Substitutions in a minibinder against a nuclear transport factor 2 family protein

The target was a nuclear transport factor 2 family protein from Sphingomonadaceae.

Target sequence: MIREQEDMISPQDVLALRRTAELYARGADRRCAEDWLATMDQDIEITGPGFSFKGREAALGSLVTLGQMFKSTRHIVHNQLVEIDGDHASGETYATAEHRMAGEGGDVLLCWAIRYQDEWRREAGQWRFTRRDLILDWEELRPLKTENAI

Starting binder sequence: MRKLTEEEKDDRKIVIFYRVLRKHGVSTATMFYLWFLALPALDDGSVKLVERQIEELYERNRDEIERRRRR

Backbone model:
């Protein structure tokens, strides 16, 4: 069927969708609200096992909380598989979120093993998240060497 | 008499927050959400005062915490 060729995934779109996840991670880790929100549709929904945020304003609140609860964070984007249908996309993005946090004997690293269930829309040539559902597969807490933790 | 720095006060709140909520079996993802709710409520008071405030936060949100635990 000729339709199958028209449904083939564009490599450029796949790279752009991956880039949205990487810019989301960098925006969060740099506490850069402008960069972080630029990855999001106005009506984005972000959910997880302990949270649910709707809209860019509520998402901004979660970024503030991230900076207040954790001394620093590192979100690392891993495997991503996507499906693209015109100006809509869906996919699964694996990530590790490392959170430096105060602990009893010094700073600790809280690690989340994450699978995001992602949805995007393209508007004016830009892909933006419309939904990110965080599945937390496991967590671990690791000690840090405080003298050399920089 | 040495007073705590602002960073030391914040660190103490996080340590107590994690300890109290972990005692109740609260996941760290739920702790993130509860911290979002708690921002205006926690004082720079004593350890005992902060522990009491976090216990009260847990009790006020008990039904919601239990609902999230079951997914």
């Amino acid at each position: 069927m000729i339709r199958e060729q028209e449904d083939m995934i564009s490599p450029q779109d796949v790279l752009a969708l991956r880039r949205t996840a990487e810019l989301y991670a960098r925006g969060a880790d740099r506490r850069c609200a402008e960069d972080w929100l630029a990855t999001m549709d106005q009506d984005i929904e972000i959910t997880g096992p302990g949270f649910s945020f709707k809209g860019r304003e509520a998402a901004l609140g979660s970024l503030v909380t991230l900076g207040q609860m954790f001394k620093s964070t590192r979100h690392i984007v891993h495997n991503q598989l996507v499906e693209i249908d015109g100006d809509h996309a869906s996919g699964e993005t694996y990530a590790t979120a490392e959170h430096r946090m105060a602990g009893e004997g010094g700073d600790v690293l809280l690690c989340w093993a994450i699978r995001y269930q992602d949805e995007w829309r393209r508007e004016a040539g830009q892909w933006r998240f419309t939904r990110r559902d965080l599945i937390l597969d496991w967590e671990e807490l690791r000690p840090l060497k405080t003298e050399n933790a920089i | 008499m040495r007073k705590l720095t602002e960073e030391e006060k914040d660190d103490r709140k996080i340590v107590i927050f994690y300890r109290v909520l972990r005692k109740h079996g609260v996941s760290t993802a739920t702790m993130f959400y509860l911290w979002f709710l708690a921002l205006p409520a926690l004082d720079d008071g004593s350890v005992k005062l902060v522990e009491r405030q976090i216990e009260e936060l847990y009790e006020r949100n008990r039904d919601e915490i239990e609902r999230r635990r079951r997914r």

All structures and binding effects described here were computed rather than measured.

Design 1. Compared with the starting binder, which served as the first reference, the design changing phenylalanine 32 to tyrosine showed a predicted loss of affinity. Phe32, in the binder's second helix, had rested against target Ser62, Thr65, Leu66 and Phe70, whereas the variant could not be placed reliably. Tyrosine adds only a hydroxyl, which may have lacked room or a hydrogen-bonding partner in this partly nonpolar site. The substitution was discarded.

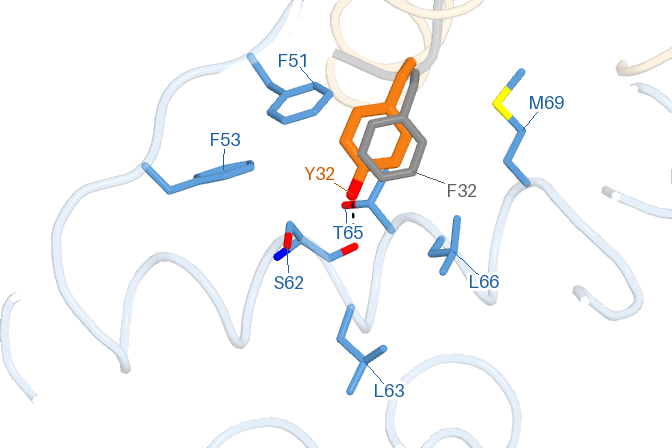
Phenylalanine 32 to tyrosine near target Ser62, Thr65 and Leu66, with the old side chain gray, the new one orange and target residues blue. Dashes in these pictures mark polar contacts in a single prediction; the text goes by what most predictions agree on, which may be fewer bonds.

Design 2. Changing tyrosine 33 to glycine was predicted to leave the binder better able to bind the target. The second-helix tyrosine had lain against target Gly50 and Phe51, which glycine only grazed. However, binder Thr30 gained a hydrogen bond between its backbone and that of target Pro49, and binder Phe32 reached target Met69. Removing the ring probably let the helix settle closer. This design became the reference.

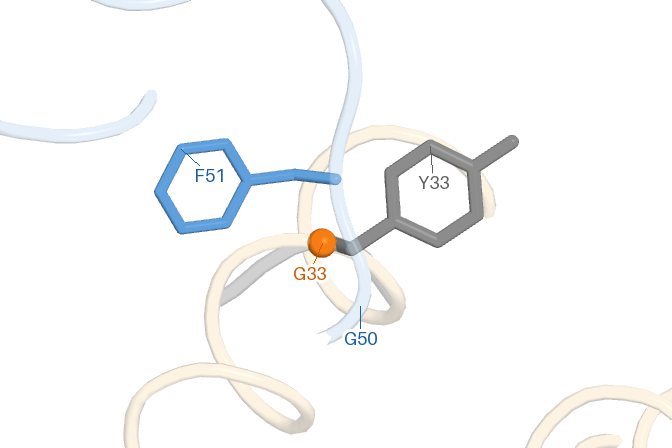
Tyrosine 33 to glycine beside target Gly50 and Phe51.

Design 3. The variant combining isoleucine 14 to glutamine, phenylalanine 17 to tyrosine and phenylalanine 32 to serine was expected to associate far less readily than the reference. No dependable binding arrangement emerged. In the binder's first helix, Ile14 had contacted target Met69, Met101 and Ala102, while Phe17 had skimmed Met69. Binder Phe32 had filled a pocket that included target Phe51, Phe53, Leu66 and Trp112. Every substitution made a nonpolar side chain more polar, but their effects could not be separated, and none was kept.

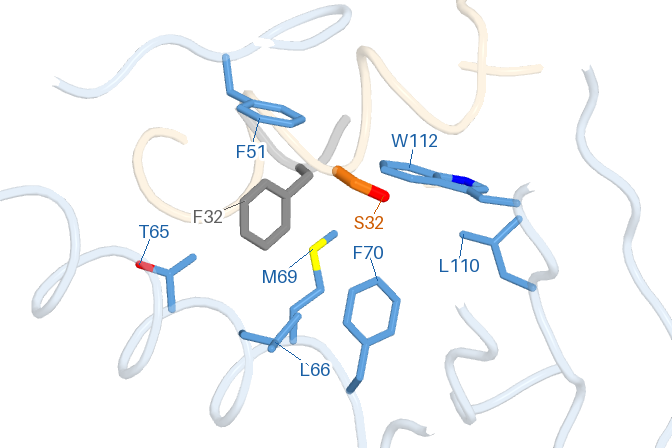
Phenylalanine 32 to serine among target Phe51, Leu66, Met69 and Trp112.

Design 4. With methionine 1 changed to glycine, the binder's predicted hold on the target was essentially unchanged. Neither residue made lasting contact with the target from the binder's amino-terminal loop, so there was little to gain or lose. The reference kept its methionine.

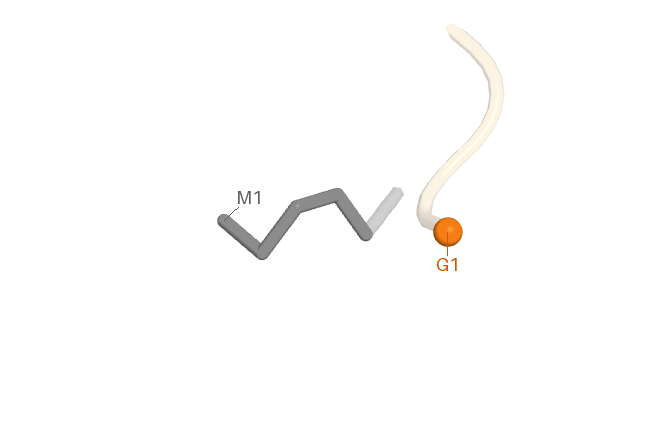
Methionine 1 to glycine, with no target residue near enough to be drawn.

Design 5. The variant with arginine 19 changed to lysine and phenylalanine 32 to histidine engaged the target far less strongly than the reference in the predictions, and its position was uncertain. Arg19, in the binder's first helix, had formed a salt bridge with target Glu104. Lysine preserved the positive charge, whereas histidine offered a smaller, polar ring to a largely hydrophobic pocket and seemed the likelier cause. The pair was discarded.

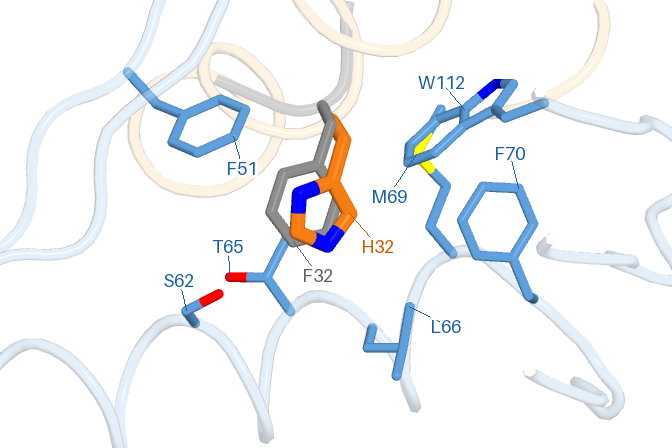
Phenylalanine 32 to histidine among target Phe51, Leu66, Phe70 and Trp112.

Design 6. Relative to the reference, the binder carrying only arginine 19 to lysine showed about the same predicted affinity. Lysine maintained the salt bridge with target Glu104, although the backbone hydrogen bond from binder Thr30 to target Pro49 was lost. Either basic residue evidently served, which pointed to the histidine as the source of the loss in design 5. The reference kept arginine.

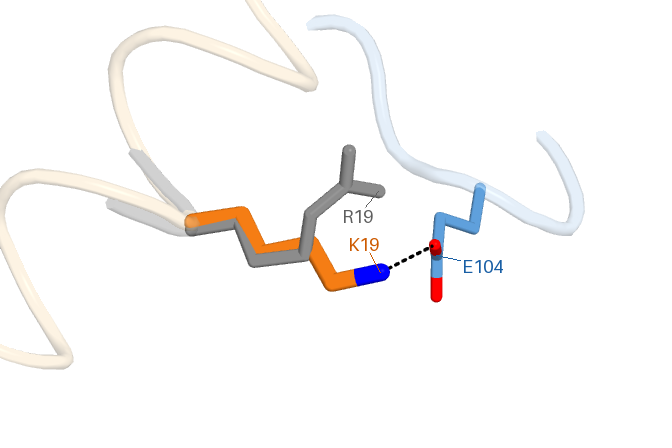
Arginine 19 to lysine opposite target Glu104.

Design 7. Changing isoleucine 14 to valine was computed to leave the binder about as able to bind as the reference. Valine, shorter by one carbon, still met target Met101 and Ala102 but gave up Met69. In this background a smaller branched, nonpolar side chain appeared sufficient. The substitution was not carried forward.

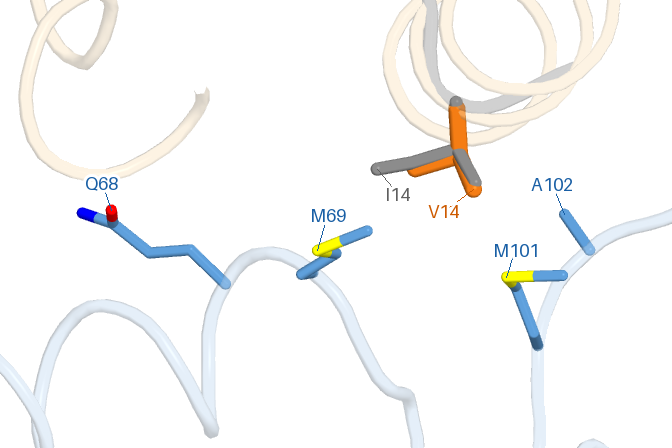
Isoleucine 14 to valine near target Met69, Met101 and Ala102.

Design 8. The variant combining arginine 22 to tyrosine and threonine 28 to proline was expected to associate far less readily than the reference. It yielded no trustworthy model of the complex. Binder Arg22, in the first helix, had formed a salt bridge with target Glu139. Binder Thr28, in the second, had nestled against target Leu110, hydrogen-bonding to Trp112 through its side chain and to Glu139 through both side chain and backbone. Tyrosine lacks the charge, and proline has neither a hydroxyl nor a backbone amide hydrogen, so either could have contributed. Neither was retained.

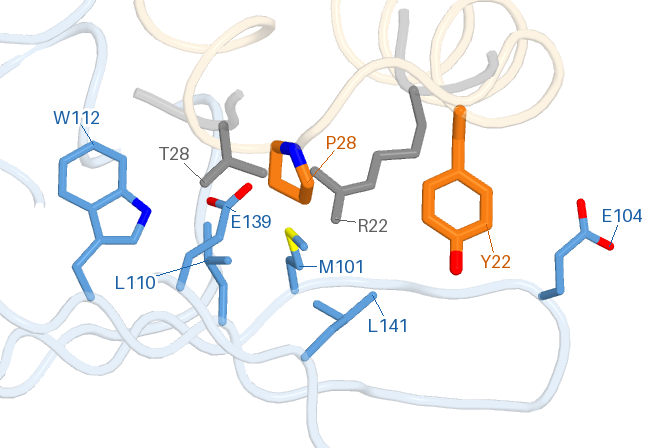
Threonine 28 to proline and arginine 22 to tyrosine near target Leu110, Trp112 and Glu139.

Design 9. With methionine 31 changed to valine, phenylalanine 32 to tyrosine and arginine 68 to valine, the binder's predicted hold loosened greatly. Its placement was again unreliable. Binder Met31 had only brushed target Met69, while Arg68, in the binder's third helix, had hydrogen-bonded to the backbone of target Gly50, as a valine side chain cannot. Tyr32 had been unfavorable alone in design 1 and probably contributed here, although the valines may have added to the loss. The reference stood.

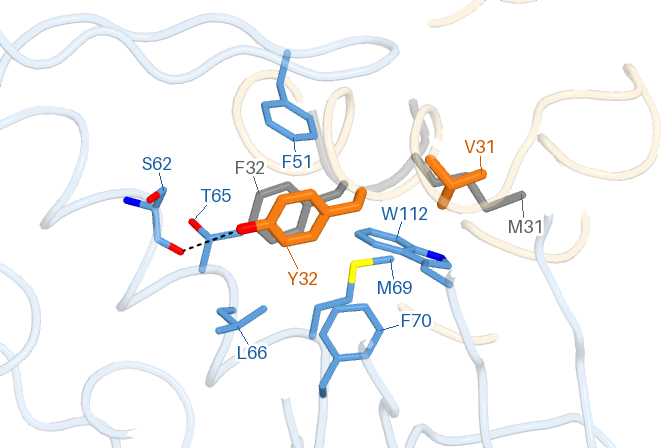
Phenylalanine 32 to tyrosine and methionine 31 to valine near target Phe51, Leu66, Met69 and Phe70.

Design 10. The variant with aspartate 10 changed to tyrosine, threonine 28 to serine and threonine 30 to glutamate was predicted to engage the target more strongly than the reference. In the binder's first helix, Asp10 had made no persistent contact, but Tyr10 lay against target Gln68 and hydrogen-bonded to its backbone. Binder Ser28 kept a hydroxyl and the hydrogen bonds to target Trp112 and Glu139. Binder Glu30 only skimmed target Pro49 and Gly50, losing the backbone hydrogen bond, and binder Phe36 and Leu39 drew away from target Phe53 and Gln68, respectively. The tyrosine was a plausible but untested source of the gain. All three substitutions entered the new reference.

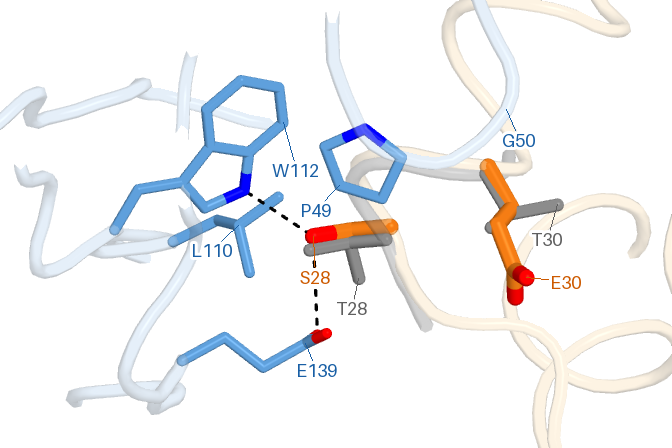
Threonine 28 to serine and threonine 30 to glutamate beside target Pro49, Gly50, Trp112 and Glu139.

Design 11. In comparison to the new reference, the binder carrying tyrosine 10 to aspartate, alanine 29 to valine and phenylalanine 32 to alanine showed a loss of predicted affinity. Binder Asp10 gave up the contacts with target Gln68, and of the whole pocket, binder Ala32 touched only target Trp112. In the second helix, Val29 added target Phe51 and Leu136 to the Pro49 and Trp112 contacts made by alanine. These additions, if useful at all, apparently did not offset the removal of both aromatic rings. The design was set aside.

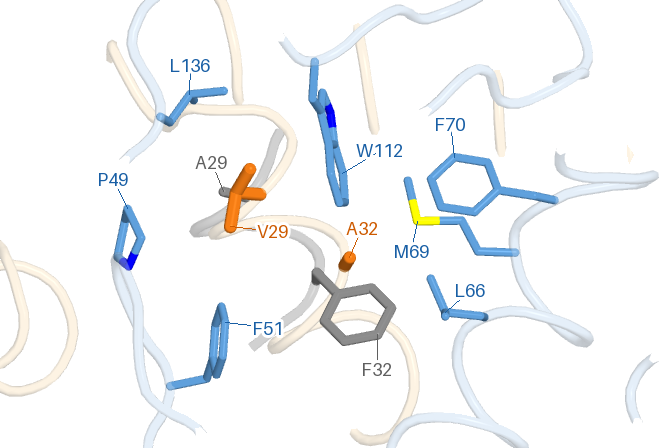
Phenylalanine 32 to alanine and alanine 29 to valine near target Pro49, Phe51, Trp112 and Leu136.

Design 12. Changing alanine 29 to tyrosine was predicted to leave the binder far less able to bind the target. Tyrosine retained the contacts with target Pro49 and Trp112 and extended to Gly48, Phe51, Leu134 and Leu136. More contact therefore did not mean a better fit. The large ring may have crowded a site suited to a methyl group, or buried its hydroxyl without a partner. Alanine stayed in the reference.

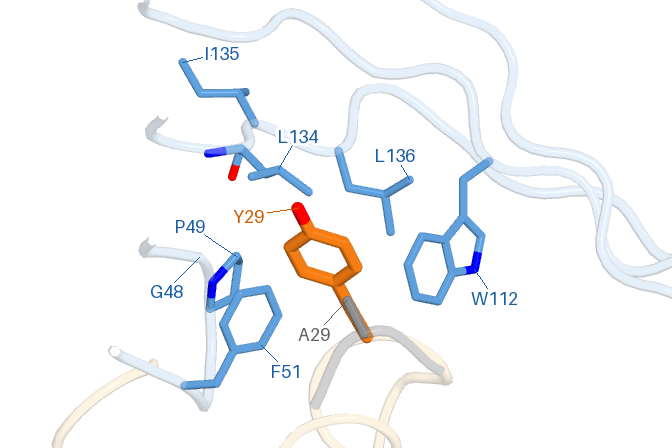
Alanine 29 to tyrosine among target Pro49, Phe51, Trp112, Leu134 and Leu136.

Design 13. The variant combining phenylalanine 36 to isoleucine and arginine 68 to methionine was expected to associate about as readily as the reference. In the binder's second helix, Ile36 met target Thr65 as phenylalanine had. Binder Met68 still lay against target Gly50 but could not hydrogen-bond to its backbone. Neither that bond nor an aromatic ring at position 36 seemed essential. The reference was unchanged.

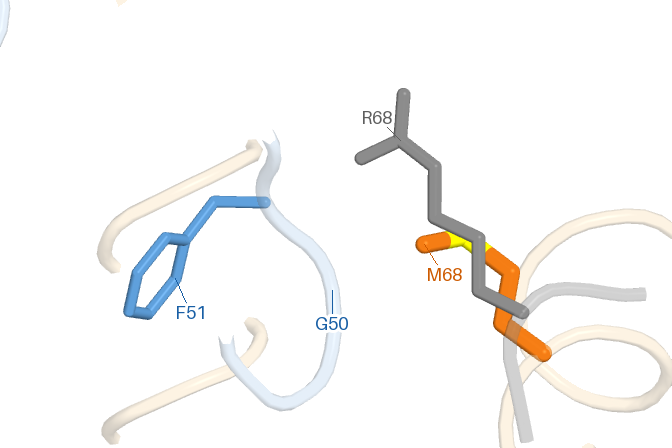
Arginine 68 to methionine beside target Gly50 and Phe51.

Design 14. With serine 28 changed to glycine, glycine 33 to glutamate and arginine 68 to tyrosine, the binder's computed hold loosened sharply. Binder Gly28 kept the backbone hydrogen bond to target Glu139 but lost the side-chain bonds to Trp112 and Glu139, along with the packing against Leu110 and Trp112. Binder Glu33 only grazed target Gly50 and Phe51, and binder Tyr68 touched Gly50 without a hydrogen bond. Binder Phe32 also parted from target Trp112. The missing hydroxyl at position 28 was a reasonable suspect, as was renewed bulk at position 33, but neither was isolated. None of the substitutions was kept.

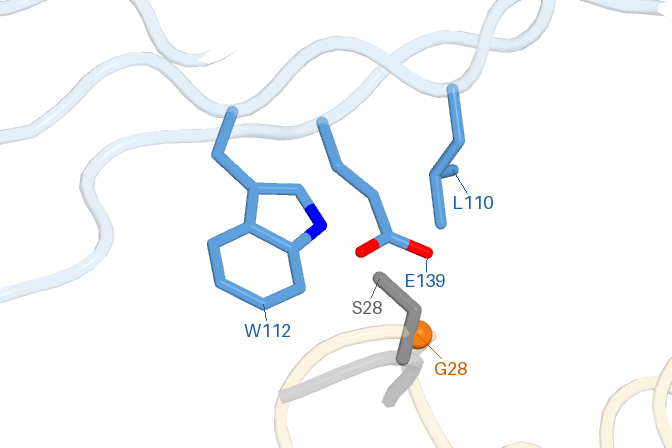
Serine 28 to glycine near target Leu110, Trp112 and Glu139.

Design 15. The variant with aspartate 11 changed to glycine engaged the target less strongly than the reference in the predictions. Asp11, in the binder's first helix, had formed a salt bridge with target Lys71 and rested against Ala102. Glycine only brushed target Met101 and Ala102, and the binder shifted. Its Tyr10 moved from target Gln68 to Met69, and its Ile14 left Ala102, although its Arg12 gained a salt bridge with target Glu104. The aspartate probably held the helix in position, and glycine may also have made it more flexible. The reference kept Asp11.

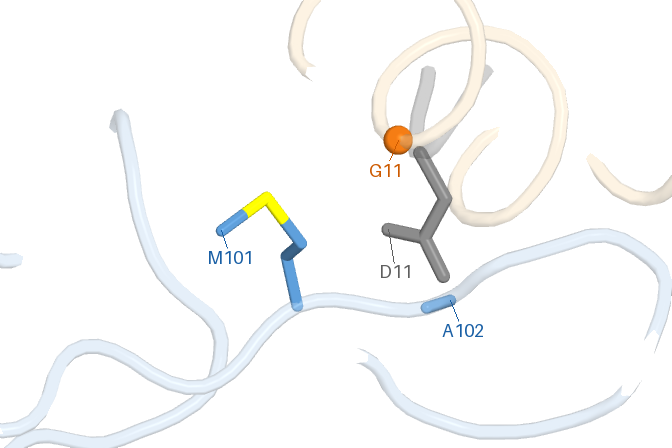
Aspartate 11 to glycine near target Met101 and Ala102, with the old binder superimposed on the new pose.

Design 16. Compared with the reference, the binder carrying phenylalanine 36 to glycine and leucine 39 to aspartate showed a gain in predicted affinity. Binder Gly36 kept only a faint contact with target Thr65. In the following loop, Leu39 had grazed target Gln68, whereas Asp39 made no lasting contact. Binder Glu30, meanwhile, settled against target Gly50. Removing bulk may have eased the seating of the second helix, but the contacts did not clearly explain the gain. Both substitutions passed into the new reference.

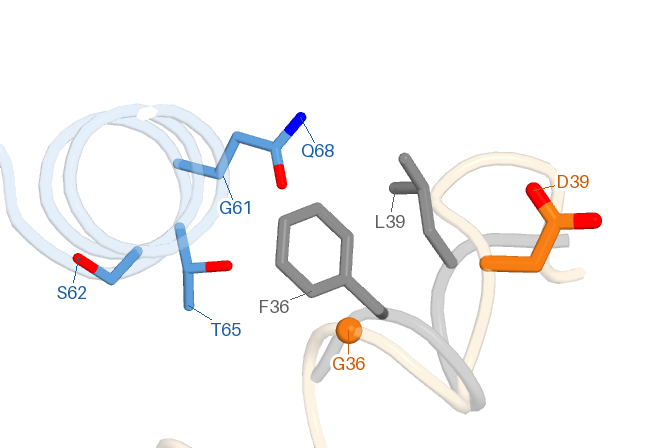
Phenylalanine 36 to glycine and leucine 39 to aspartate near target Ser62, Thr65 and Gln68.

Design 17. Changing isoleucine 14 to valine, methionine 31 to alanine and aspartate 43 to lysine was predicted to leave the binder far less able to bind the target. Binder Val14 now only skimmed target Gln68, Met69 and Met101. Position 31 remained marginal to target Met69, and position 43, in a binder loop, stayed clear of the target. Despite some new contacts, binder Tyr18, Ser28 and Phe32 lost packing against target Leu141, Trp112 and Phe53, respectively. Valine had been tolerated in design 7, so the loss probably involved the other substitutions or the changed background. The design was discarded.

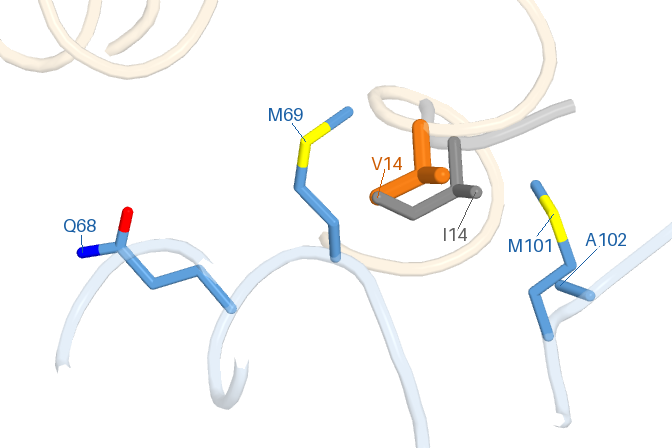
Isoleucine 14 to valine near target Gln68, Met69, Met101 and Ala102.

Design 16 was the best overall, with a confidently modelled interface and far better predicted binding than the starting binder. It carried aspartate 10 to tyrosine, threonine 28 to serine, threonine 30 to glutamate, tyrosine 33 to glycine, phenylalanine 36 to glycine and leucine 39 to aspartate.

Final binder sequence: MRKLTEEEKYDRKIVIFYRVLRKHGVSSAEMFGLWGLADPALDDGSVKLVERQIEELYERNRDEIERRRRR

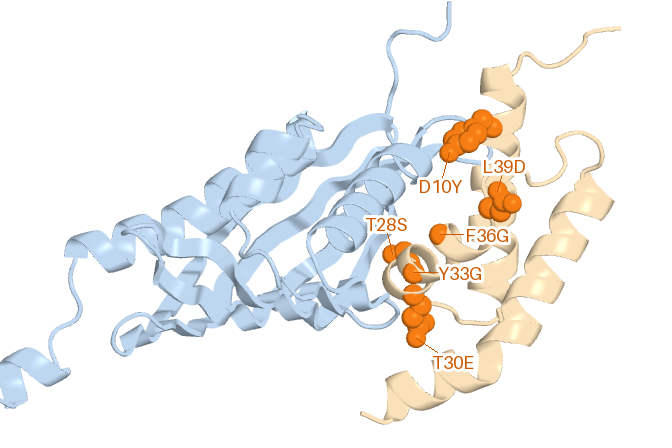
The final complex, with the target pale blue, the binder pale orange and side chains that differ from the start shown as orange spheres.

The predictions favored a second helix anchored by phenylalanine at binder position 32, in the pocket formed by target Phe51, Phe53, Ser62, Thr65, Leu66, Met69, Phe70 and Trp112. Beside it they favored serine or threonine at position 28 to hydrogen-bond with target Trp112 and Glu139, alanine at 29 against Pro49 and Trp112, and glycine at 33. Binder Trp35, never varied, contacted target Thr65, Gln68 and Met69. Large side chains were unnecessary at positions 36 and 39, and the hydrogen bond from binder Arg68 appeared dispensable.

Along the first helix, the favored arrangement placed tyrosine at position 10 against target Gln68, aspartate at 11 opposite Lys71, a branched nonpolar residue at 14 against Met101 and Ala102, and a basic residue at 19 opposite Glu104. Binder Val15 and Tyr18, also never varied, extended this packing. The predictions argued against a large ring at 29 or 33, glycine at 11 and tyrosine at 32. With less certainty, because the substitutions came in groups, they also disfavored smaller residues at 32 and removal of the hydroxyl at 28.